Design review of a minibinder against a putative pyruvate, phosphate dikinase regulatory protein

This site asks a binder to cover a long stretch of aliphatic and aromatic side chains while also accommodating the acids and bases around it. Opposite charges sit close together in places, so a side chain that attracts one may repel its neighbor. The target is a putative pyruvate, phosphate dikinase regulatory protein from Actinomycetota, or possibly one domain of it.

Target sequence: MKDVVELHVVSDSTGETAARLSEAVERQFPDQRFELVRHPRITSVDDVQLSAARARGRRAVVLYTLVDPEFREAMRTLCKRYRLHYCDLLGHPIDAVARVSGLPARMEPGARPVLDSSYFKRMAAIEFAVRFDDGVAAHGLKNADIVLVGVSRSSKTPLSIYLGYLGYKTANVPIVSGIEPPAEIFELDPAKIVGLTIDAETLAEIRSERARGMRGSRRRYTDLEEIYEELEQAAAVHRRLGCAVIEVSNLAIEETARRIIRIVEERRLETRPARAAKK

Starting binder sequence: QEEKKEKRKELIEEKEELEEIFMKIFKLLLKILAEFIRKYKKVGDDDDEDDEEAEEEMTEFLQILMKLFDFFMSIFMEFMRELEEEMEEQQ

This is the structural model for those sequences.
């Protein structure tokens, strides 16, 4: 029988977030038993000391969501002193936002988050991108804000997640040699579709690094003649779609995303009635 | 010239590995979100009299989860930018 690992969740609020993340961690270790130990409503450094003391000497990991920097520092110091494994689930995101914004964070325990439409839009867009990556969204192309069309390893997957993070429901449609693209894509507004192309040599380099762990398919995946055929088929599909095409061979994901957004927005405006310009 | 080709190959390997790791992280965070939403809908149907406390927990969870997405996305984009800049120097 394996000994139990205690997951100590320490929070200046309910601790529910840390507990839910702990459950996800537990699912990654199916052969290990875990016990959740909650320390909610931390309001003082003494409370932090008590929670760390209860974990001391046990087979434990301390997970904490403490907003107050004094509480975070006390927890970190005590965990180091007691040789406890620990994770600060909240301090790093707060510090990152403070650095980017140039604004101090609110230092209130359980500060009520403002749930506006941007949060729900971003979460829905990220979920959309992941569902298409898993092949679950069989009829979701019409719901996409952006549809990316290109050959395997043309950077569609990380790009679609990043576009989702920016709030754009993004679908990936791979062009596979010998397989007709879904008929649904040809019914979409071309302004939503962006073709991705990559030079053959760059694609061969990317695919050969992936093929090191693959058996049986290495030759087809990296064969330049087959790569050229795939790229020509993709180009033909792009021409039939009438979509804009971006070459991504040496383009950063951030720059690629900016170009995609600009193209989609500009082509949307082209399909609208012109408005009188102000002088 | 040959040193530049070898370094470029190493950077491509690092880029692919980084993409794989972060895709696994993002998928894990989305699985956590999906499980939470599923549980929240079931609790809301059964415990209408305590809806204010449940809404508070849902709001807090979503805020922290989105902050985790922001954190990992920020780290991923920083590393990708550094790798892409190094790859550009090897051309």
């Amino acid at each position: 029988m394996k000994d139990v690992v205690e997951l100590h969740v320490v929070s200046d609020s309910t601790g529910e977030t840390a507990a839910r993340l702990s459950e996800a961690v537990e699912r990654q270790f199916p052969d290990q038993r875990f016990e959740l130990v909650r320390h909610p409503r931390i309001t003082s450094v003494d409370d932090v000391q008590l929670s760390a003391a209860r974990a001391r000497g046990r087979r434990a990991v301390v997970l904490y969501t403490l907003v107050d920097p004094e509480f975070r520092e006390a927890m970190r110091t005590l965990c180091k002193r007691y040789r406890l494994h620990y994770c600060d689930l909240l301090g790093h995101p707060i510090d990152a936002v403070a650095r980017v914004s140039g604004l101090p964070a609110r230092m209130e325990p359980g500060a009520r988050p403002v749930l506006d439409s941007s949060y729900f839009k971003r979460m829905a867009a990220i979920e959309f991108a992941v569902r298409f990556d898993d092949g679950v969204a069989a009829h979701g192309l019409k719901n996409a804000d952006i549809v990316l069309v290109g050959v395997s390893r043309s950077s569609k997957t990380p790009l679609s997640i990043y576009l989702g993070y920016l709030g754009y429901k993004t679908a990936n449609v791979p062009i596979v040699s010998g397989i007709e693209p879904p008929a649904e894509i040809f019914e979409l507004d071309p302004a939503k579709i962006v073709g991705l192309t990559i030079d053959a040599e760059t694609l061969a380099e990317i695919r050969s690094e992936r093929a090191r762990g693959m058996r049986g398919s290495r030759r087809r995946y990296t064969d330049l003649e087959e790569i050229y055929e795939e790229l020509e088929q993709a180009a033909a599909v792009h021409r039939r779609l009438g979509c804009a095409v971006i070459e991504v061979s040496n383009l950063a994901i951030e720059e690629t995303a900016r170009r995609i957004i600009r193209i989609v927005e500009e082509r949307r405006l082209e399909t609208r009635p012109a408005r009188a310009a102000k002088k | 010239q040959e040193e530049k080709k070898e370094k470029r190959k190493e950077l491509i390997e690092e880029k692919e590995e980084l993409e794989e790791i972060f895709m696994k992280i993002f998928k894990l965070l989305l699985k956590i979100l999906a499980e939470f939403i599923r549980k929240y809908k079931k609790v809301g149907d059964d415990d209408d009299e305590d809806d204010e406390e449940a809404e508070e927990e849902m709001t807090e969870f979503l805020q922290i989860l989105m902050k985790l997405f922001d954190f990992f996305m920020s780290i991923f984009m920083e590393f990708m930018r550094e790798l892409e800049e190094e790859m550009e120097e090897q051309q």

Nothing here has been tested at the bench; all structures and effects on binding are computed.

The 91-residue binder meets the target with two helices. Helix 1 runs from charged contacts around target Glu205 and Arg210 to nonpolar contacts with target Ile161, Ile126 and Val130. Helix 2 lays mostly hydrophobic side chains across target Met123, Tyr162, Tyr165 and Ile253. Each mutant is made from, and compared with, the parent sequence, meaning the best design up to that point.

With Glu16Lys/Asp70Met/Met77Lys, the binder is predicted to bind far less readily. In the parent, Glu16 pairs with target Arg153 and Arg210, Asp70 pairs with target Arg122, and Met77 rests against target Tyr162, Ile253 and Glu254. The mutant has no reliable pose, but losing both acids and putting a charge on a largely nonpolar patch could each be costly.

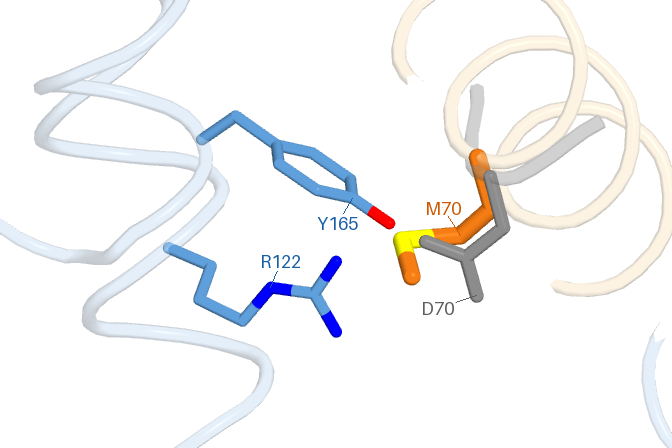
Asp70Met is overlaid on the parent's pose, with the old side chain gray, the new one orange, and target Arg122 and Tyr165 blue. Here and below, any dashes link polar atoms that lie close in one sampled model; a bond that most other predictions lack is treated as absent in the text.

Predicted binding strength for Lys9Asn/Glu13Ser/Glu20Pro is lower than for the parent sequence. The mutations remove salt bridges from Glu13 to target Arg212 and from Glu20 to target Arg210, and replace the lysine lying against target Glu209. The new contacts are uncertain. Proline, which lacks a backbone amide hydrogen, may also disrupt helix 1.

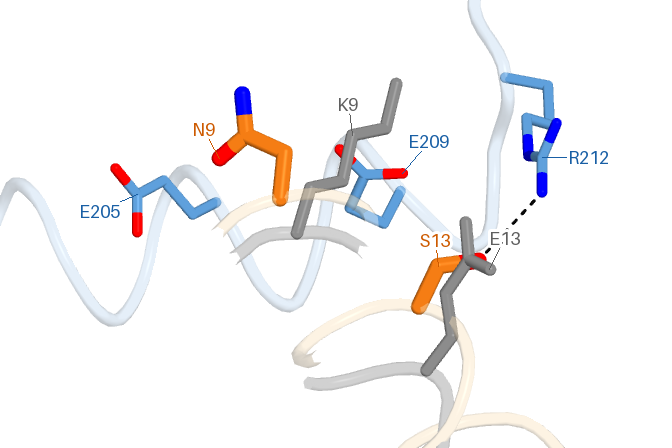
Glu13Ser and Lys9Asn are shown with target Glu205, Glu209 and Arg212.

My read on Glu20Tyr/Lys27Ala/Leu68Val is a large loss in predicted affinity. Glu20 gives up its bridge to target Arg210, and Lys27 its bridges to target Asp133 and Asp134, whereas Leu68 only grazes target Pro93 in the parent. Lost charge pairing is a plausible cause, though the mutant cannot be placed reliably.

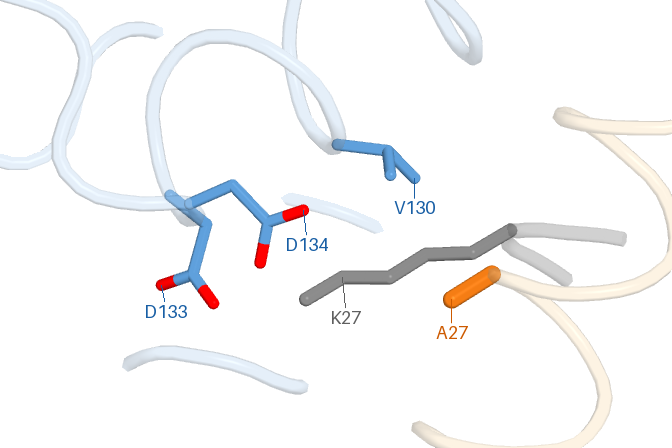
Lys27Ala is shown with target Val130, Asp133 and Asp134.

All told, Thr59Met/Leu68Ile is expected to bind more weakly. Both positions lie on helix 2, where Thr59 sits against target Leu115 and Leu68 is peripheral. Methionine may be too long for its space, but without a dependable pose the contacts do not settle the cause.

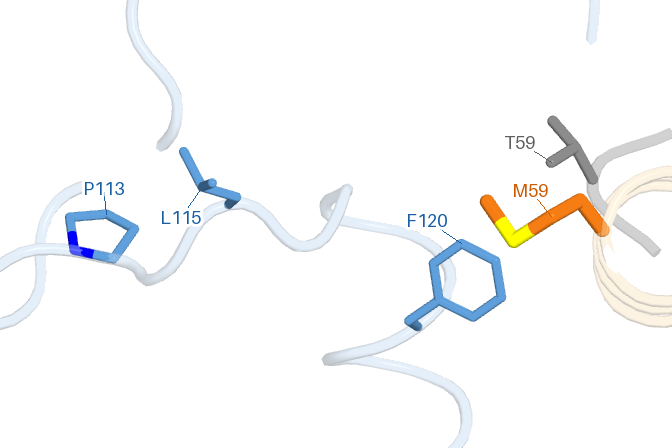
Thr59Met is shown with target Pro113, Leu115 and Phe120.

Carrying Glu57Gln/Glu60Tyr/Met66Lys, the binder is modelled to bind much less readily. Neither glutamate has a lasting target contact, while Met66 nestles among target Tyr119, Arg122 and Met123. No clear pose emerges. The likeliest liability is Lys66, which would bring a positive charge into a packed site beside an arginine.

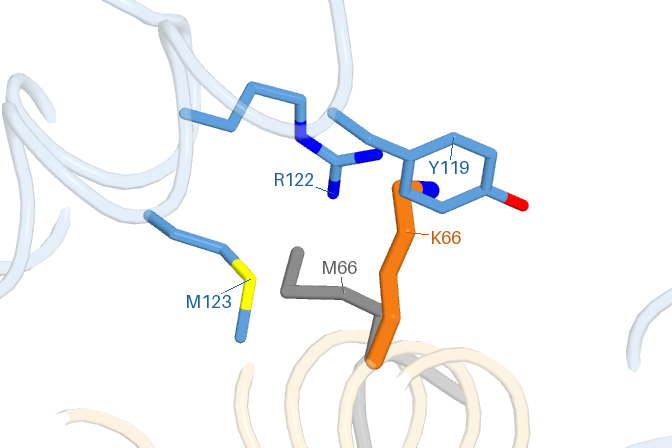
Met66Lys is overlaid on the parent's pose beside target Tyr119, Arg122 and Met123.

Computed binding strength for Phe26Asn/Lys27Arg/Glu56Asn falls below that of the parent sequence, which is still the starting design. Phe26 covers target Ile161, a surface that polar asparagine probably suits poorly. Arg27 keeps the charge that pairs with target Asp133 and Asp134, and Glu56 scarcely reaches target Arg112. Suspicion therefore falls on position 26, although the new contacts are unresolved.

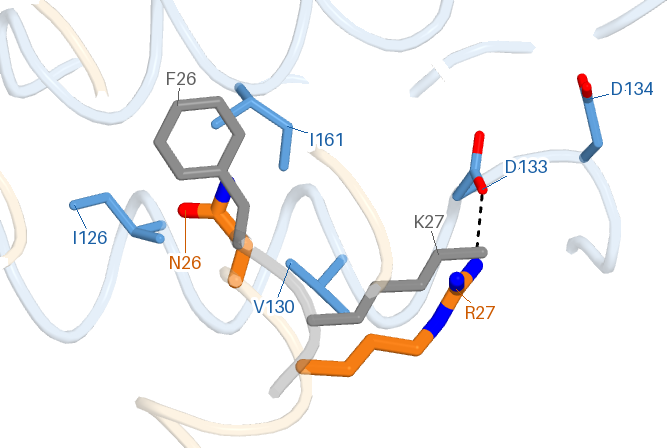
Lys27Arg and Phe26Asn are shown with target Ile126, Val130, Asp133, Asp134 and Ile161.

For Glu13Arg/Phe26Val/Tyr40Trp, I read the prediction as a probable gain in affinity. Glu13 bridges to target Arg212 but lies against target Glu209; Arg13 reverses this compromise, pairing with the acid while sitting near the base. Val26 keeps a nonpolar contact with target Ile161, and Trp40, like the tyrosine, makes no persistent contact. As the pose shifts, binder Phe22 also reaches Ile161, and binder Lys9 is no longer close to Arg212. The credit cannot be divided, and all three mutations enter the parent sequence.

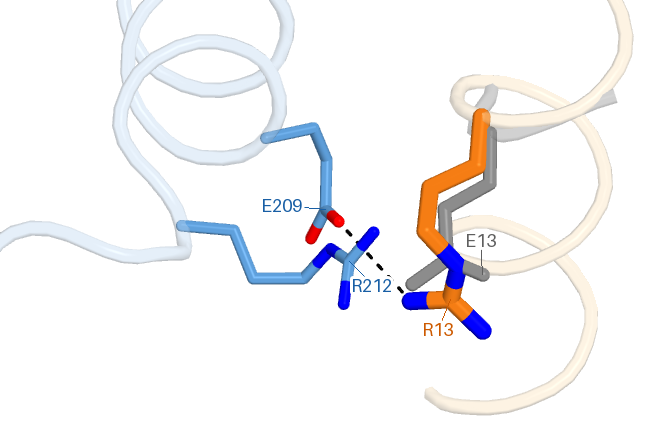
Glu13Arg is shown with target Glu209 and Arg212, the old binder overlaid on the new pose.

On balance, Met77Leu is predicted to bind more strongly. Leucine touches the same target residues as methionine, Tyr162, Ile253 and Glu254, and a shift in pose brings binder Met80 back against Ile253. The gain belongs to this single mutation, perhaps because a branched, less flexible side chain fits the patch better. Leu77 is carried forward.

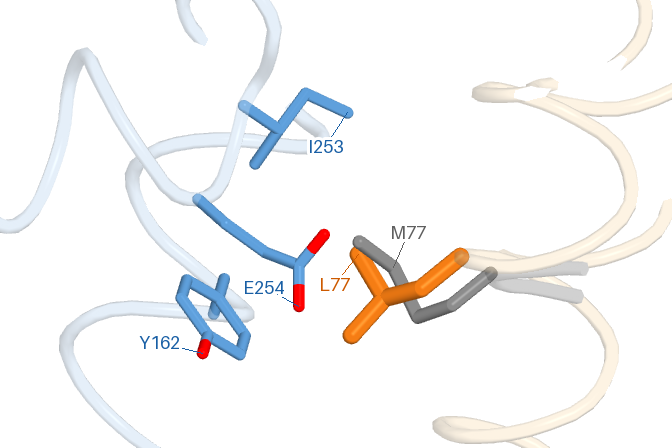
Met77Leu is shown with target Tyr162, Ile253 and Glu254, the old binder overlaid on the new pose.

With Met23Ile/Gln63Leu/Met66Trp, the binder is expected to bind more readily. In the current parent Met66 touches target Tyr119 and Arg122; tryptophan keeps both and extends to target Met123 and Tyr165. Position 63 moves from target Pro113 to Leu115, while position 23 keeps target Thr157 but leaves Ile161. Binder Glu19 also gains a hydrogen bond to target Ser155. Broader nonpolar coverage may explain the improvement, and the three mutations are kept together.

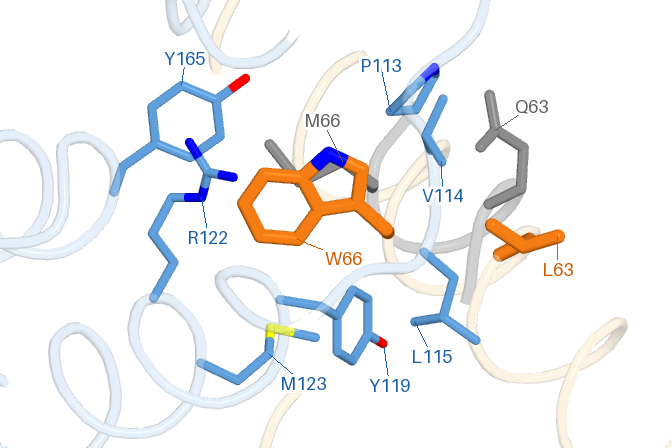
Met66Trp and Gln63Leu are shown with target Pro113, Leu115, Tyr119, Arg122, Met123 and Tyr165.

Modelled binding strength for Arg8Glu/Glu19Lys/Met73Phe is far below that of the parent sequence. Position 8 loses its salt bridge to target Glu205, and position 19 leaves target Ser155 and Pro158 for Val130 and Asp133. Phe73 adds target Ile161 to its contacts with Tyr162 and Tyr165, but binder Lys9 and Ile12 lose target Glu209, and Glu16 loses its bridge to target Arg210. The charge reversals seem to dislodge the start of helix 1.

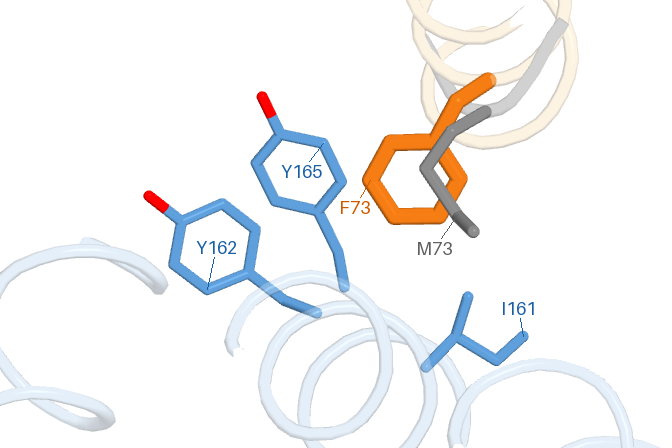
Met73Phe is shown with target Ile161, Tyr162 and Tyr165, the old binder overlaid on the new pose.

My reading of Leu30Trp/Asp70Phe/Leu77Phe is a steep drop in predicted affinity. In the parent, Leu30 fits against target Ile126, Glu127 and Val130, Asp70 hydrogen-bonds to target Tyr165, and Leu77 occupies the patch by target Ile253. The mutant gives no trustworthy pose. Its rings may overcrowd these sites, and phenylalanine cannot replace the aspartate's hydrogen bond.

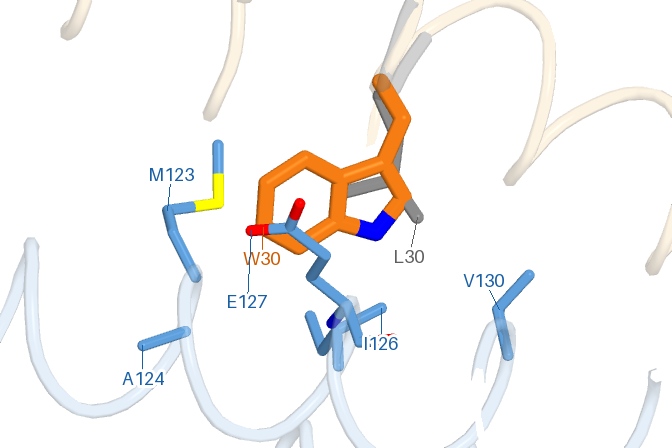
Leu30Trp is overlaid on the parent's pose beside target Met123, Ala124, Ile126, Glu127 and Val130.

Overall, Glu16Asn/Arg81Gln/Glu88Arg is computed to bind about as strongly as the parent sequence, which stays unchanged. Salt bridges from positions 16 and 81 to target Arg210 and Glu254 disappear. In exchange, Asn16 and Arg88 hydrogen-bond to the target backbone at Ile206 and Asn250, respectively, and binder Glu19 takes over the pairing with Arg210. The gains and losses appear to cancel.

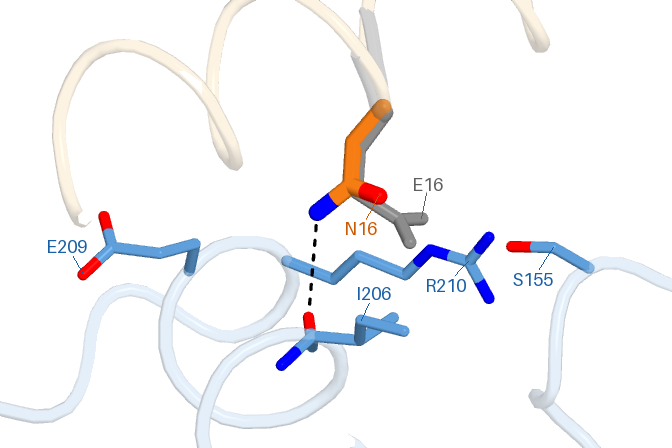
Glu16Asn is shown with target Ser155, Ile206, Glu209 and Arg210, the old binder overlaid on the new pose.

Given Ala34Arg/Met80Asn, the binder is predicted to engage the target more readily. Ala34 has no lasting contact, whereas arginine reaches target Glu127 and forms a salt bridge. Asn80 stays against target Ile253 and adds a hydrogen bond to its backbone, while binder Glu84 settles onto the target loop from Asn250 to Ala252. Either mutation could be responsible, and both join the parent sequence.

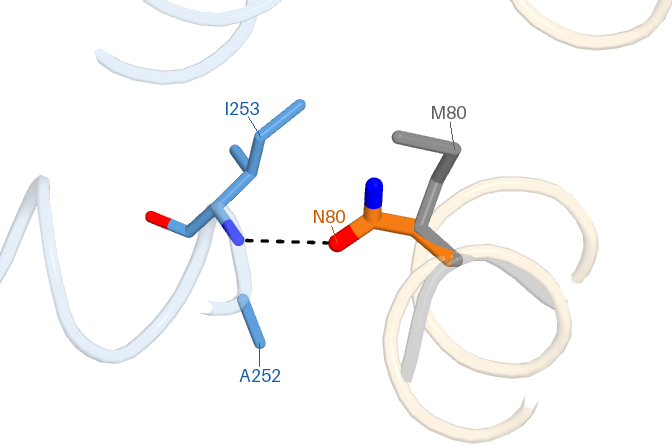
Met80Asn is shown with target Ala252 and Ile253, the old binder overlaid on the new pose.

Predicted binding strength for Lys9Ala seems level with the parent sequence. The pose shifts, but alanine still touches target Glu209, suggesting that the lysine's charge contributes little. The mutation is not adopted.

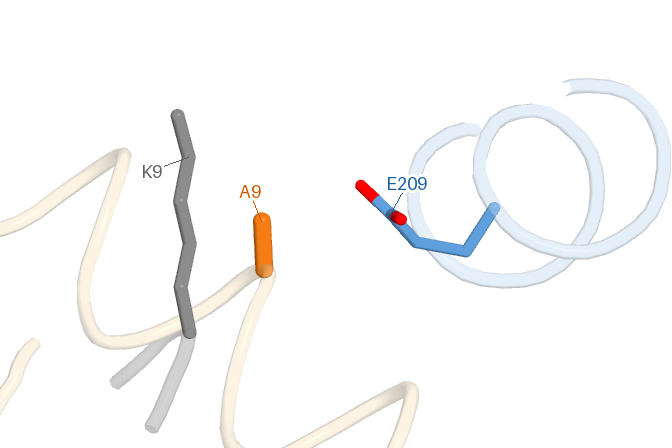
Lys9Ala is shown with target Glu209.

The best design overall carries Glu13Arg/Met23Ile/Phe26Val/Ala34Arg/Tyr40Trp/Gln63Leu/Met66Trp/Met77Leu/Met80Asn. It is predicted to bind far better than the starting design, and its interface is modelled with confidence.

Final binder sequence: QEEKKEKRKELIREKEELEEIFIKIVKLLLKILREFIRKWKKVGDDDDEDDEEAEEEMTEFLLILWKLFDFFMSIFLEFNRELEEEMEEQQ

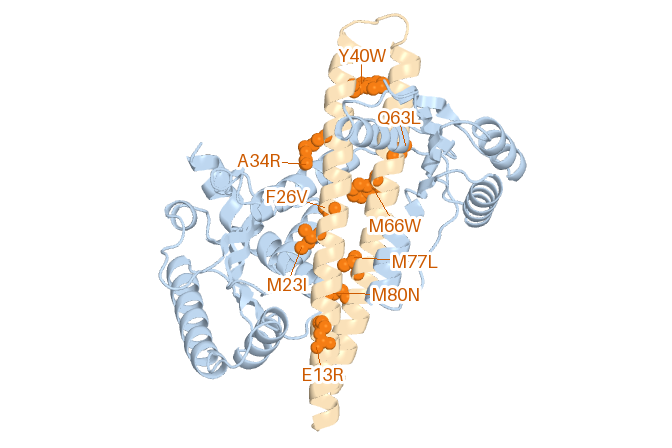
The final complex is shown with the target pale blue, the binder pale orange, and side chains that differ from the start as orange spheres.

The predictions favor a hydrophobic center with side chains sized to each site. On the binder, that means a broad aromatic at 66 spanning target Tyr119 to Tyr165, aliphatic residues at 23, 26, 30 and 63, and leucine at 77, the only gain traced to a single mutation. Around this center they favor matched charges, with binder Arg8, Arg13, Lys27 and Arg34 facing target Glu205, Glu209, Asp134 and Glu127, respectively, and an acid within reach of target Arg210. Binder Glu19, Asp70 and Asn80 supply hydrogen bonds, while position 9 tolerates alanine.

They disfavor lysine at 66 or 77, charge reversal at 8, 16 or 19, asparagine at 26, proline within helix 1, and bulky rings placed together at 30, 70 and 77. Each of these warnings comes from a combined mutant, so none is established for one position alone.